# Substitutions in a minibinder against a probable nicotinate-nucleotide adenylyltransferase

The binder covers a surface of helices, strands and loops on a probable nicotinate-nucleotide adenylyltransferase from a Deltaproteobacteria bacterium. All structures and binding effects described here come from a prediction model, not from laboratory measurement.

Target sequence (possibly one domain of the protein): MRIALFGGSFNPPHLGHVGFCRLLLEGGSPQPPHPGKEREGEKGSEQPEGERLPAIEAVWMIPCYTHPFGKPLAPFEDRLAMCERAIPGELTGRIVVSAVEAEIRTGRTIDLIRHLLGRHPEHTFFFAVGSDILDEVHRWKDFGEIRALVPLIVIPRVGWEKGGAHAPLPDIRSREIRRRIAAGEPYRDLVPPAVADYIEERGLYR

Starting binder, 75 residues in three helices: MNFEFETIDEFFEKMPEVLEEIGDNLTEEEYDRLEDKMIELLIAYANIPGSSKEELKEKLKEASDYLKELYEKYQ

Computed backbone of the complex, before any changes:
Amino acid sequence: MRIALFGGSFNPPHLGHVGFCRLLLEGGSPQPPHPGKEREGEKGSEQPEGERLPAIEAVWMIPCYTHPFGKPLAPFEDRLAMCERAIPGELTGRIVVSAVEAEIRTGRTIDLIRHLLGRHPEHTFFFAVGSDILDEVHRWKDFGEIRALVPLIVIPRVGWEKGGAHAPLPDIRSREIRRRIAAGEPYRDLVPPAVADYIEERGLYR
Amino acid sequence: MNFEFETIDEFFEKMPEVLEEIGDNLTEEEYDRLEDKMIELLIAYANIPGSSKEELKEKLKEASDYLKELYEKYQ
């Protein structure tokens, strides 16, 4: 299967994350050039044009085990549970939550990618970026090696698309949701209803 | 520390080291602004229709200059 790896803190997951998964599954998004792949016969170009995203068959949401800056995260098990509750019913089986980072524990995306490539030779993996990128900054240390192993998928945030109308993604950030919860401000319109219910039930972010 | 990056790989290899040192000092606005510059850089790198090598160099310089500014502010 063609699988997009969507890493993040998901602290909490929100409608922006769900929208990102939907865009990955729709296909047709531009991709950066893969540095370890050269197109045969291409001439006169120092950098090939990006290709449209191949049809992604599943998105794996991969909550990080720890945060690189030591910032507090909701417990890993709660973030997994919230990600499961964020999945729209019609996308069950197309969006999968993976606890694989608890197995790797190094915090290095290169180790995660090598693990997945070894364990799942039947899959083709893509590394997806474009949401909460600084929550994943620790994953960029091995950027050159990561790009050599798997294609990157870059999806623009709100309000950017060169040469045409941009795809609307909600401009939602987990830190704003956490701030609202701590301040007793309304936040439910920023997350899937089942995620909001889980947050209230567990008393998270207060 | 050197913030004259010639490639996107150099930027993304050094950026986590800088943020380990200063990331806890960043304001919410500084965090958001750095994040936006990194996304703009990745979009220019993707060569999304209309992007050029000149645009990639420009976005790399913009991200690098801002990272340098933050580093110098919190030294």
């Amino acid at each position: 299967m063609r699988i997009a790896l969507f890493g993040g803190s998901f602290n909490p997951p929100h409608l922006g994350h769900v929208g990102f998964c939907r865009l990955l599954l729709e296909g047709g998004s531009p991709q950066p050039p893969h540095p370890g792949k050269e197109r045969e016969g291409e001439k006169g170009s120092e950098q090939p044009e990006g290709e449209r995203l191949p049809a992604i068959e599943a998105v794996w949401m991969i909550p990080c085990y720890t945060h690189p800056f030591g910032k507090p995260l909701a417990p890993f098990e709660d973030r997994l549970a919230m990600c499961e509750r964020a999945i729209p019913g019609e996308l069950t089986g197309r969006i999968v939550v993976s606890a694989v980072e608890a197995e790797i524990r190094t915090g290095r995306t290169i180790d995660l990618i090598r693990h997945l490539l070894g364990r799942h030779p039947e899959h083709t993996f893509f590394f997806a970026v474009g949401s909460d990128i600084l929550d994943e900054v620790h994953r960029w240390k091995d950027f050159g090696e990561i790009r050599a192993l798997v294609p990157l998928i870059v999806i623009p945030r709100v309000g950017w698309e060169k040469g045409g109308a941009h795809a609307p993604l909600p401009d939602i950030r987990s830190r704003e949701i956490r701030r609202r919860i701590a301040a007793g401000e309304p936040y439910r319109d920023l997350v899937p209803p089942a995620v909001a219910d889980y947050i209230e039930e567990r008393g998270l972010y207060r | 520390m050197n913030f004259e990056f010639e490639t996107i790989d150099e930027f993304f290899e050094k950026m986590p080291e800088v943020l380990e040192e200063i990331g806890d000092n960043l304001t919410e606005e500084e965090y958001d602004r750095l994040e936006d510059k990194m996304i703009e850089l990745l979009i220019a790198y993707a060569n999304i229709p209309g992007s050029s090598k000149e645009e990639l160099k420009e976005k790399l310089k913009e991200a690098s200059d801002y990272l340098k500014e933050l580093y110098e502010k919190y030294q």

Each round applies script-chosen substitutions to the baseline, meaning the best design so far, and compares the variant with it.

## Round 1: Y31H, I39V, E55Q

According to the prediction, this variant binds about as well as the baseline, so it is not kept. In helix 2, His31 retains tyrosine's contact with target Leu134 but trades Phe69 for a hydrogen bond to Arg175. The shorter Val39 only grazes target Ile133, against which isoleucine packs, and position 55 in helix 3 stays off the interface. Gains and losses may cancel.

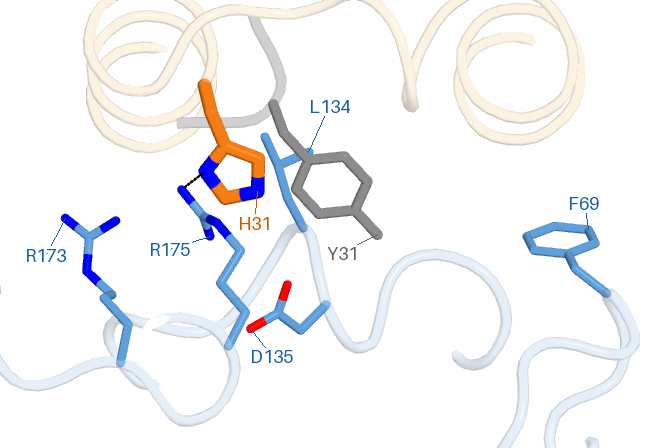
Y31H near target Phe69, Leu134 and Arg175, with the old side chain gray, the new one orange and target residues blue. Here and below, any dashes link polar atoms that lie close in one sampled model; only those that persist from model to model count as bonds in the text.

## Round 2: M38L

The predicted binding verdict is an improvement, and M38L enters the baseline. Both side chains pack from helix 2 against target Ile133 and Leu134. The pose shifts, bringing binder Leu19 onto Leu134 as well. Leucine is branched and less flexible than methionine, so it may fit this nonpolar patch more snugly.

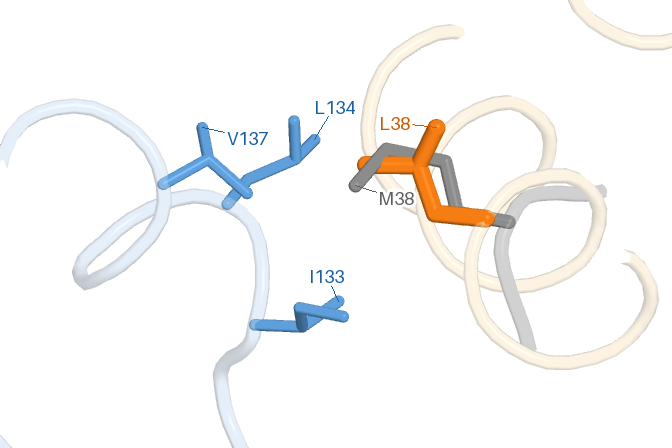
M38L beside target Ile133, Leu134 and Val137.

## Round 3: E35H

Modeling suggests that the binder loses affinity with E35H, so glutamate stays. From helix 2, Glu35 hydrogen-bonds to the backbone of target Ile133 and Leu134 and forms a salt bridge with Arg173. Histidine keeps some packing and hydrogen-bonds to target Arg157, but loses those polar anchors. A carboxylate seems better suited to backbone NH groups and arginine, even with the target's acidic Asp132 nearby.

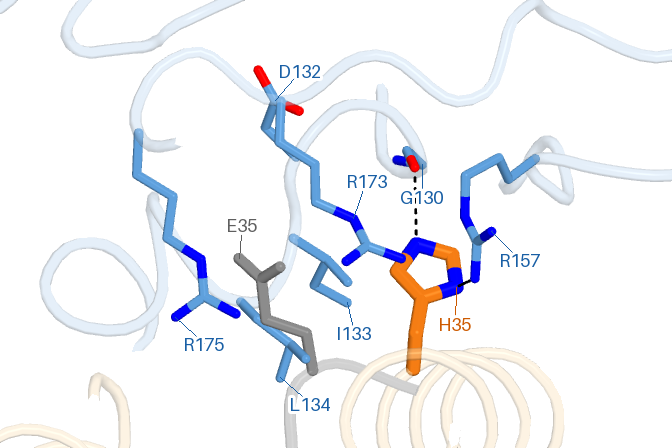
E35H among target Asp132, Ile133, Leu134, Arg157 and Arg173.

## Round 4: K14H, L19Y, A46S

The variant is predicted to bind much like the baseline and is set aside. In helix 1, position 14 stays clear of the target, while Tyr19 keeps leucine's contact with target Leu134 and exchanges Phe69 for Val137. Position 46 in helix 2 is marginal as either alanine or serine. Swapping one nonpolar contact for another plausibly changes little.

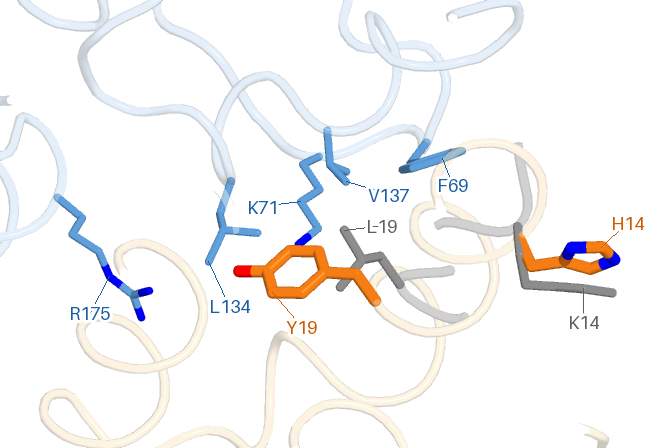
L19Y and K14H, with target Phe69, Leu134 and Val137.

## Round 5: G23E, E28D

The computed verdict is better binding, and both substitutions are carried forward. Gly23 in helix 1 has no steady contact, whereas Glu23 forms a salt bridge with target Lys71 and a hydrogen bond with His138. In helix 2, Asp28 pairs with target Arg175, which glutamate only brushes in the baseline. Either new charge pair could explain the gain, as could the greater helix propensity of glutamate over glycine.

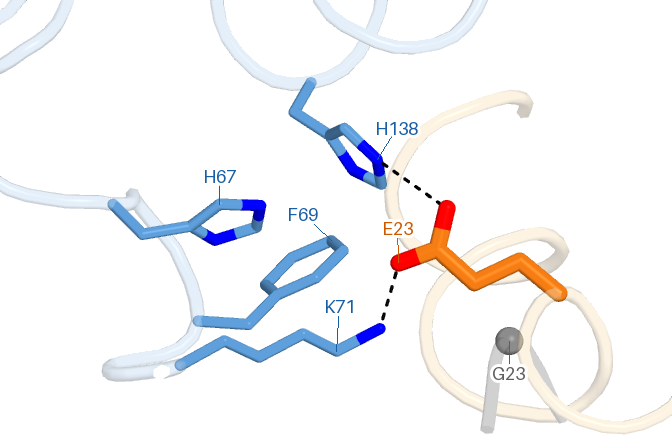
G23E near target Phe69, Lys71 and His138.

## Round 6: E21I, I48L

Modeling suggests a gain in affinity, and this pair joins the baseline. Position 21 in helix 1 has no steady target contact before or after. In the loop following helix 2, Leu48 makes a backbone hydrogen bond to target Arg147 that isoleucine lacks, and binder Tyr45 gains one too, along with packing on target Phe143. Leucine may let this segment settle closer, although the two substitutions are not separated.

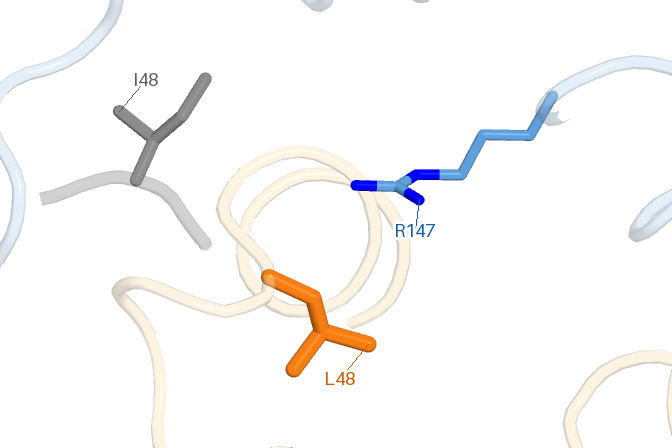
I48L near target Arg147, with the old binder laid onto the new pose.

## Round 7: F11L, L26M, K53M

According to the prediction, binding is essentially unchanged, and the baseline stands. Positions 11 in helix 1 and 53 in helix 3 have no steady target contact in either form. Loop residue Leu26 skims target Arg175, and methionine gives up that faint contact. Such peripheral positions fit a neutral result.

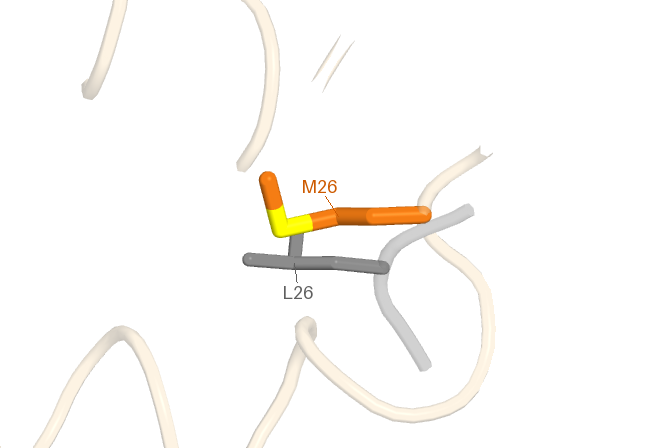
L26M, with no target residue close enough to draw.

## Round 8: E13Q

The predicted verdict is weaker binding, so E13Q is dropped. Glu13 in helix 1 forms a salt bridge with target Lys141, while the similarly sized but neutral glutamine hardly reaches it. That attraction apparently outweighs any repulsion from target Asp142.

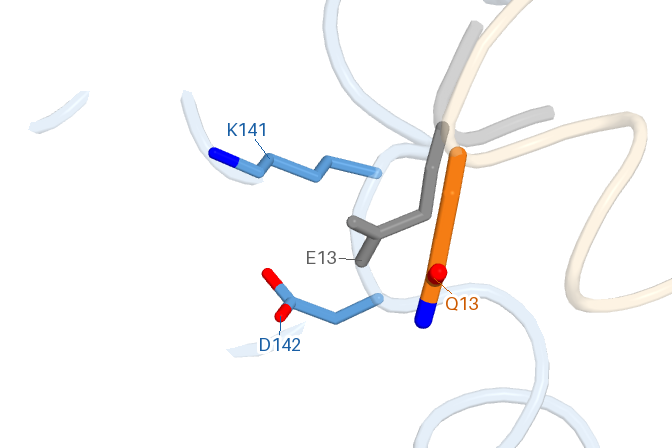
E13Q beside target Lys141 and Asp142.

## Round 9: D36P

Modeling suggests a large loss of affinity, and Asp36 is retained. Aspartate forms a salt bridge with target Arg157, whereas proline makes no steady contact. Proline also lacks the backbone NH needed in the middle of helix 2, and neighboring Glu35 loses its hydrogen bond to target Ile133. Helix distortion probably compounds the loss of charge.

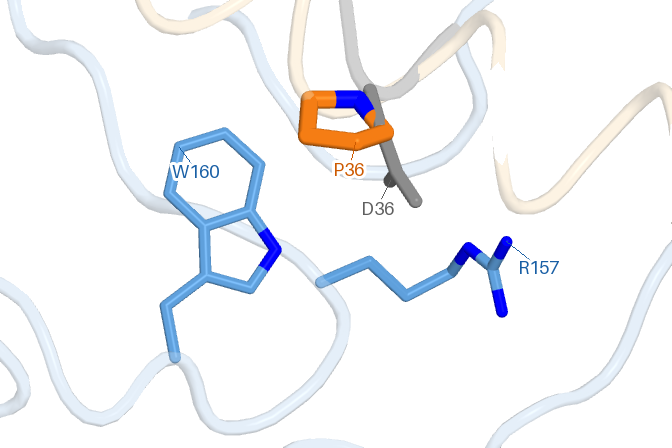
D36P near target Arg157 and Trp160.

## Round 10: I8Y, D32W, Y45D

This variant is predicted to bind far more weakly than the baseline and is discarded. In helix 1, Tyr8 loses isoleucine's packing on target Phe143. In helix 2, Trp32 lies against target Arg157 and Asp171 but forfeits aspartate's salt bridges with Arg157 and Arg173. Asp45 gains a salt bridge with target Arg147 while losing tyrosine's contact with Phe143. The lost nonpolar cover and the lost charge pairs are both plausible causes.

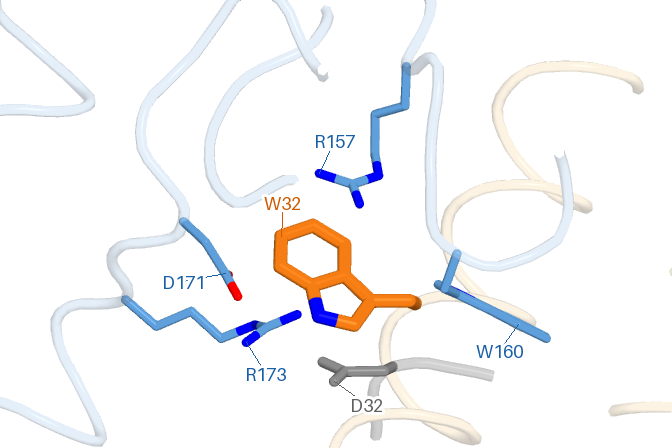
D32W among target Arg157, Asp171 and Arg173.

## Round 11: F12Y

The computed verdict is worse binding, so phenylalanine stays. Both rings pack from helix 1 against target Val137, Trp140 and Phe143, but with tyrosine the pose shifts and binder Glu13 loses its salt bridge with target Lys141. The added hydroxyl may be too bulky or too polar for this hydrophobic site.

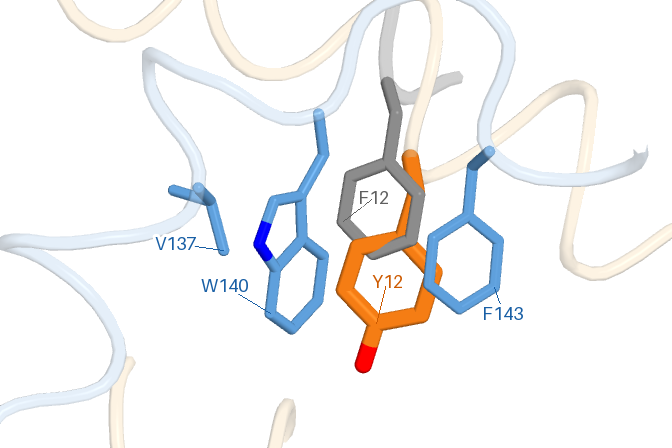
F12Y against target Val137, Trp140 and Phe143.

## Round 12: D24V, D32S, L48V

Modeling suggests that affinity falls sharply, and none of these is kept. Val24 in helix 1 loses aspartate's salt bridge with target Lys71. Ser32 offers only a hydrogen bond to target Arg173 in place of aspartate's pairing with Arg157 and Arg173. Val48 lacks leucine's backbone hydrogen bond to target Arg147. Removing acids from basic sites is a likely cause, but the blame cannot be divided.

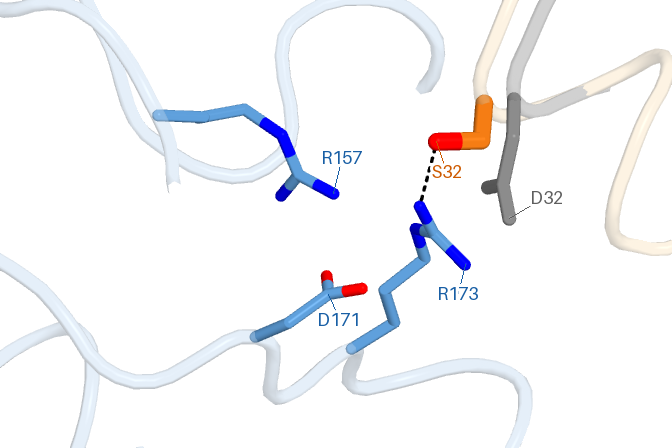
D32S near target Arg157, Asp171 and Arg173.

## Round 13: D9N, L48N

According to the prediction, the variant binds less well than the baseline, which is retained. Asn9 in helix 1 preserves aspartate's hydrogen bond to the backbone of target Gly144. Asn48 loses its backbone hydrogen bond to target Arg147, as does binder Tyr45. The contacts point toward the loop, though the lost charge at position 9 may also matter.

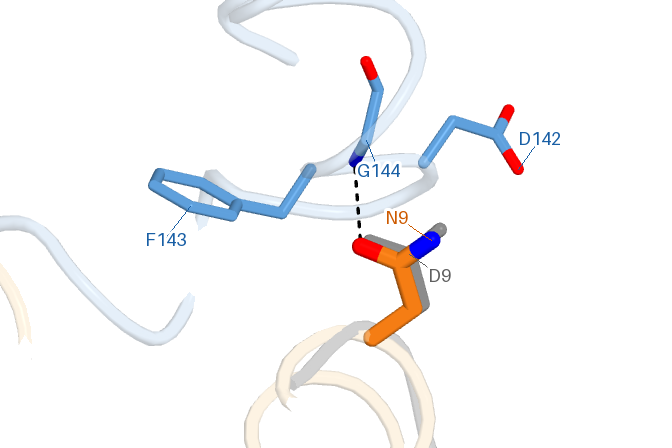
D9N beside target Asp142, Phe143 and Gly144.

## Round 14: L38T, Y45S

The predicted verdict is much weaker binding, and the pair is rejected. Thr38 still touches target Ile133 but loses leucine's contact with Leu134. Ser45 gives up tyrosine's packing on target Phe143 and Arg147, along with its backbone hydrogen bond. These small polar side chains probably leave helix 2 covering too little of the nonpolar surface.

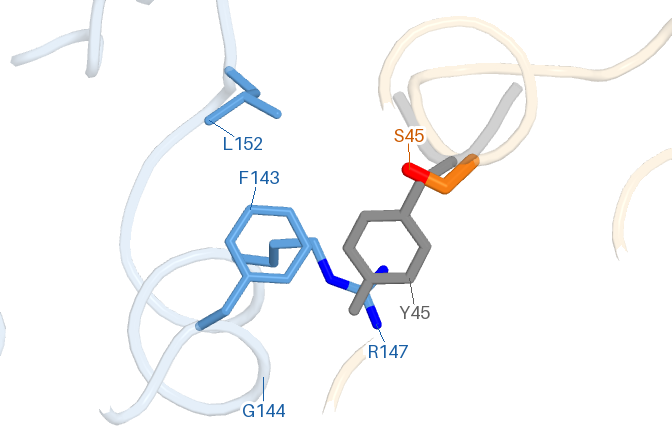
Y45S near target Phe143, Arg147 and Leu152.

## Round 15: E20I, N47M, L48I

Modeling suggests reduced affinity, so the baseline is unchanged. Ile20 in helix 1 packs on target Phe69, as glutamate does. At the end of helix 2, Met47 packs on target Pro32, which asparagine only grazes. Restoring Ile48 removes the backbone hydrogen bond to target Arg147. This echoes round 6 and suggests that leucine suits the loop, though the lost charge at position 20 could contribute.

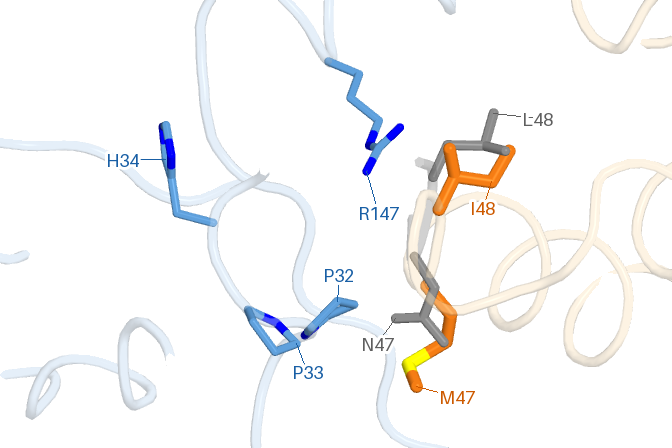
N47M and L48I, with target Pro32, His34 and Arg147.

## Round 16: K14V, L26M, L56F

This variant is predicted to bind better and becomes the baseline. Val14 in helix 1, Met26 in the loop and Phe56 in helix 3 make no steady target contact, and of the residues they replace only Leu26 even brushes the target. Elsewhere, binder Glu35 gains packing on target Ile133, while Asp28 loses its salt bridge with target Arg175. The contacts do not explain the gain, which might arise within the binder's own fold.

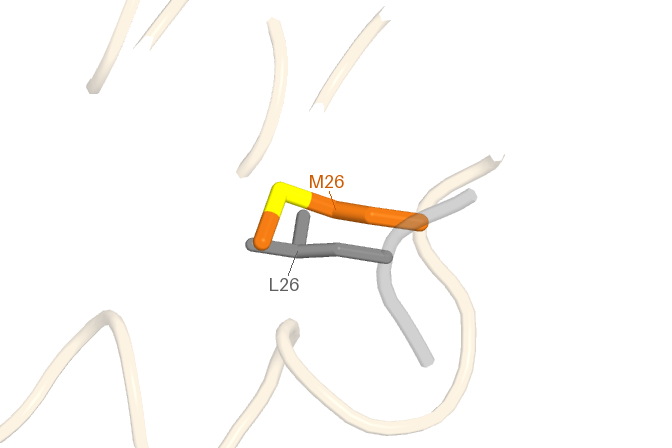
L26M, with no target residue within drawing range.

## Round 17: F11L, S52G

The computed verdict is steady binding, and neither substitution is adopted. Position 11 in helix 1 and position 52 in the loop before helix 3 remain off the interface. As in round 7, a variant with Leu11 shows no clear net effect.

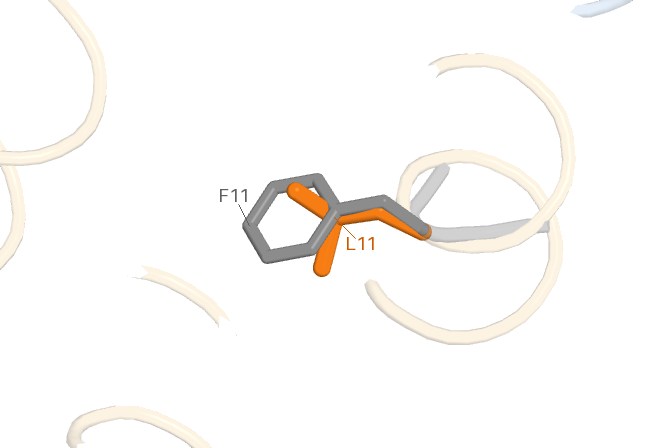
F11L, with no target residue near enough to show.

## Round 18: E23R, N47I

Modeling suggests a steep drop in affinity, and the baseline holds. Arg23 lies against target Phe69 and Lys71, replacing glutamate's salt bridge to that lysine with a like charge. Ile47 adds a contact with target Pro30 that asparagine lacks. The pose shifts, and binder Asp9 loses its hydrogen bonds to the backbone of target Phe143 and Gly144. Charge reversal is the likelier cause, but it is not tested alone.

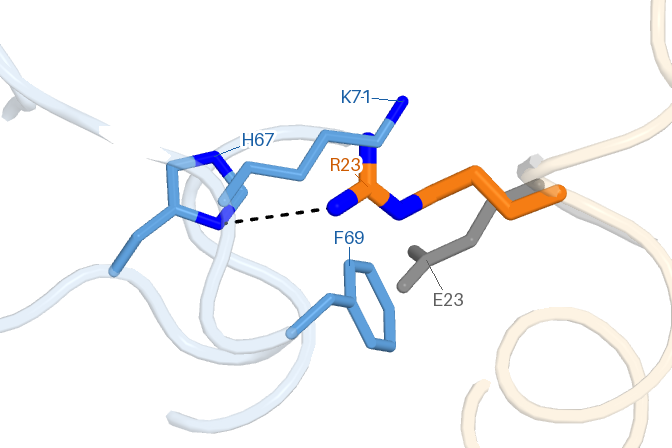
E23R near target His67, Phe69 and Lys71, with the old binder laid onto the new pose.

## The resulting design

The best design is the round 16 variant, which carries K14V, E21I, G23E, L26M, E28D, M38L, I48L and L56F. It is predicted to bind far better than the starting binder, and its interface is modeled with confidence.

Final sequence: MNFEFETIDEFFEVMPEVLEIIEDNMTDEEYDRLEDKLIELLIAYANLPGSSKEEFKEKLKEASDYLKELYEKYQ

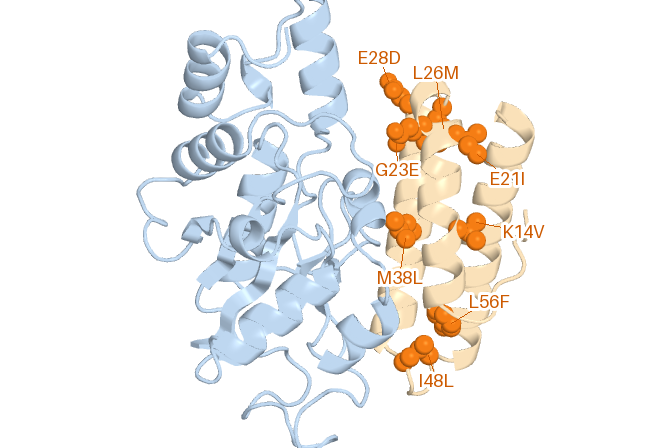
The whole final complex, with the target pale blue, the binder pale orange and side chains that differ from the start as orange spheres.

## What this target wants from a binder

The predictions favor a hydrophobic center built from helices 1 and 2. Binder Phe12 sits against target Val137, Trp140 and Phe143, and Leu38 against Ile133. Single substitutions support phenylalanine over tyrosine at 12 and leucine over methionine at 38. Binder Ile8, Ile39, Leu42 and Tyr45 extend this packing.

Around that center, the predictions favor acids facing the target's basic residues. Binder Glu13 meets Lys141 and Glu23 meets Lys71, while Asp32, Glu35 and Asp36 engage the Arg157 and Arg173 pair. Glu35 also binds the backbone of target Ile133 and Leu134. The case is clearest for Glu13 and Glu35, each tested alone. In the loop, leucine is the only residue tried at position 48 that makes the backbone hydrogen bond to target Arg147.

The models argue against neutralizing or reversing these acids, placing proline within helix 2, and putting small polar residues at 38 or 45. The evidence for positions 23, 32, 45 and 48, and against a polar residue at 38, comes only from combined substitutions.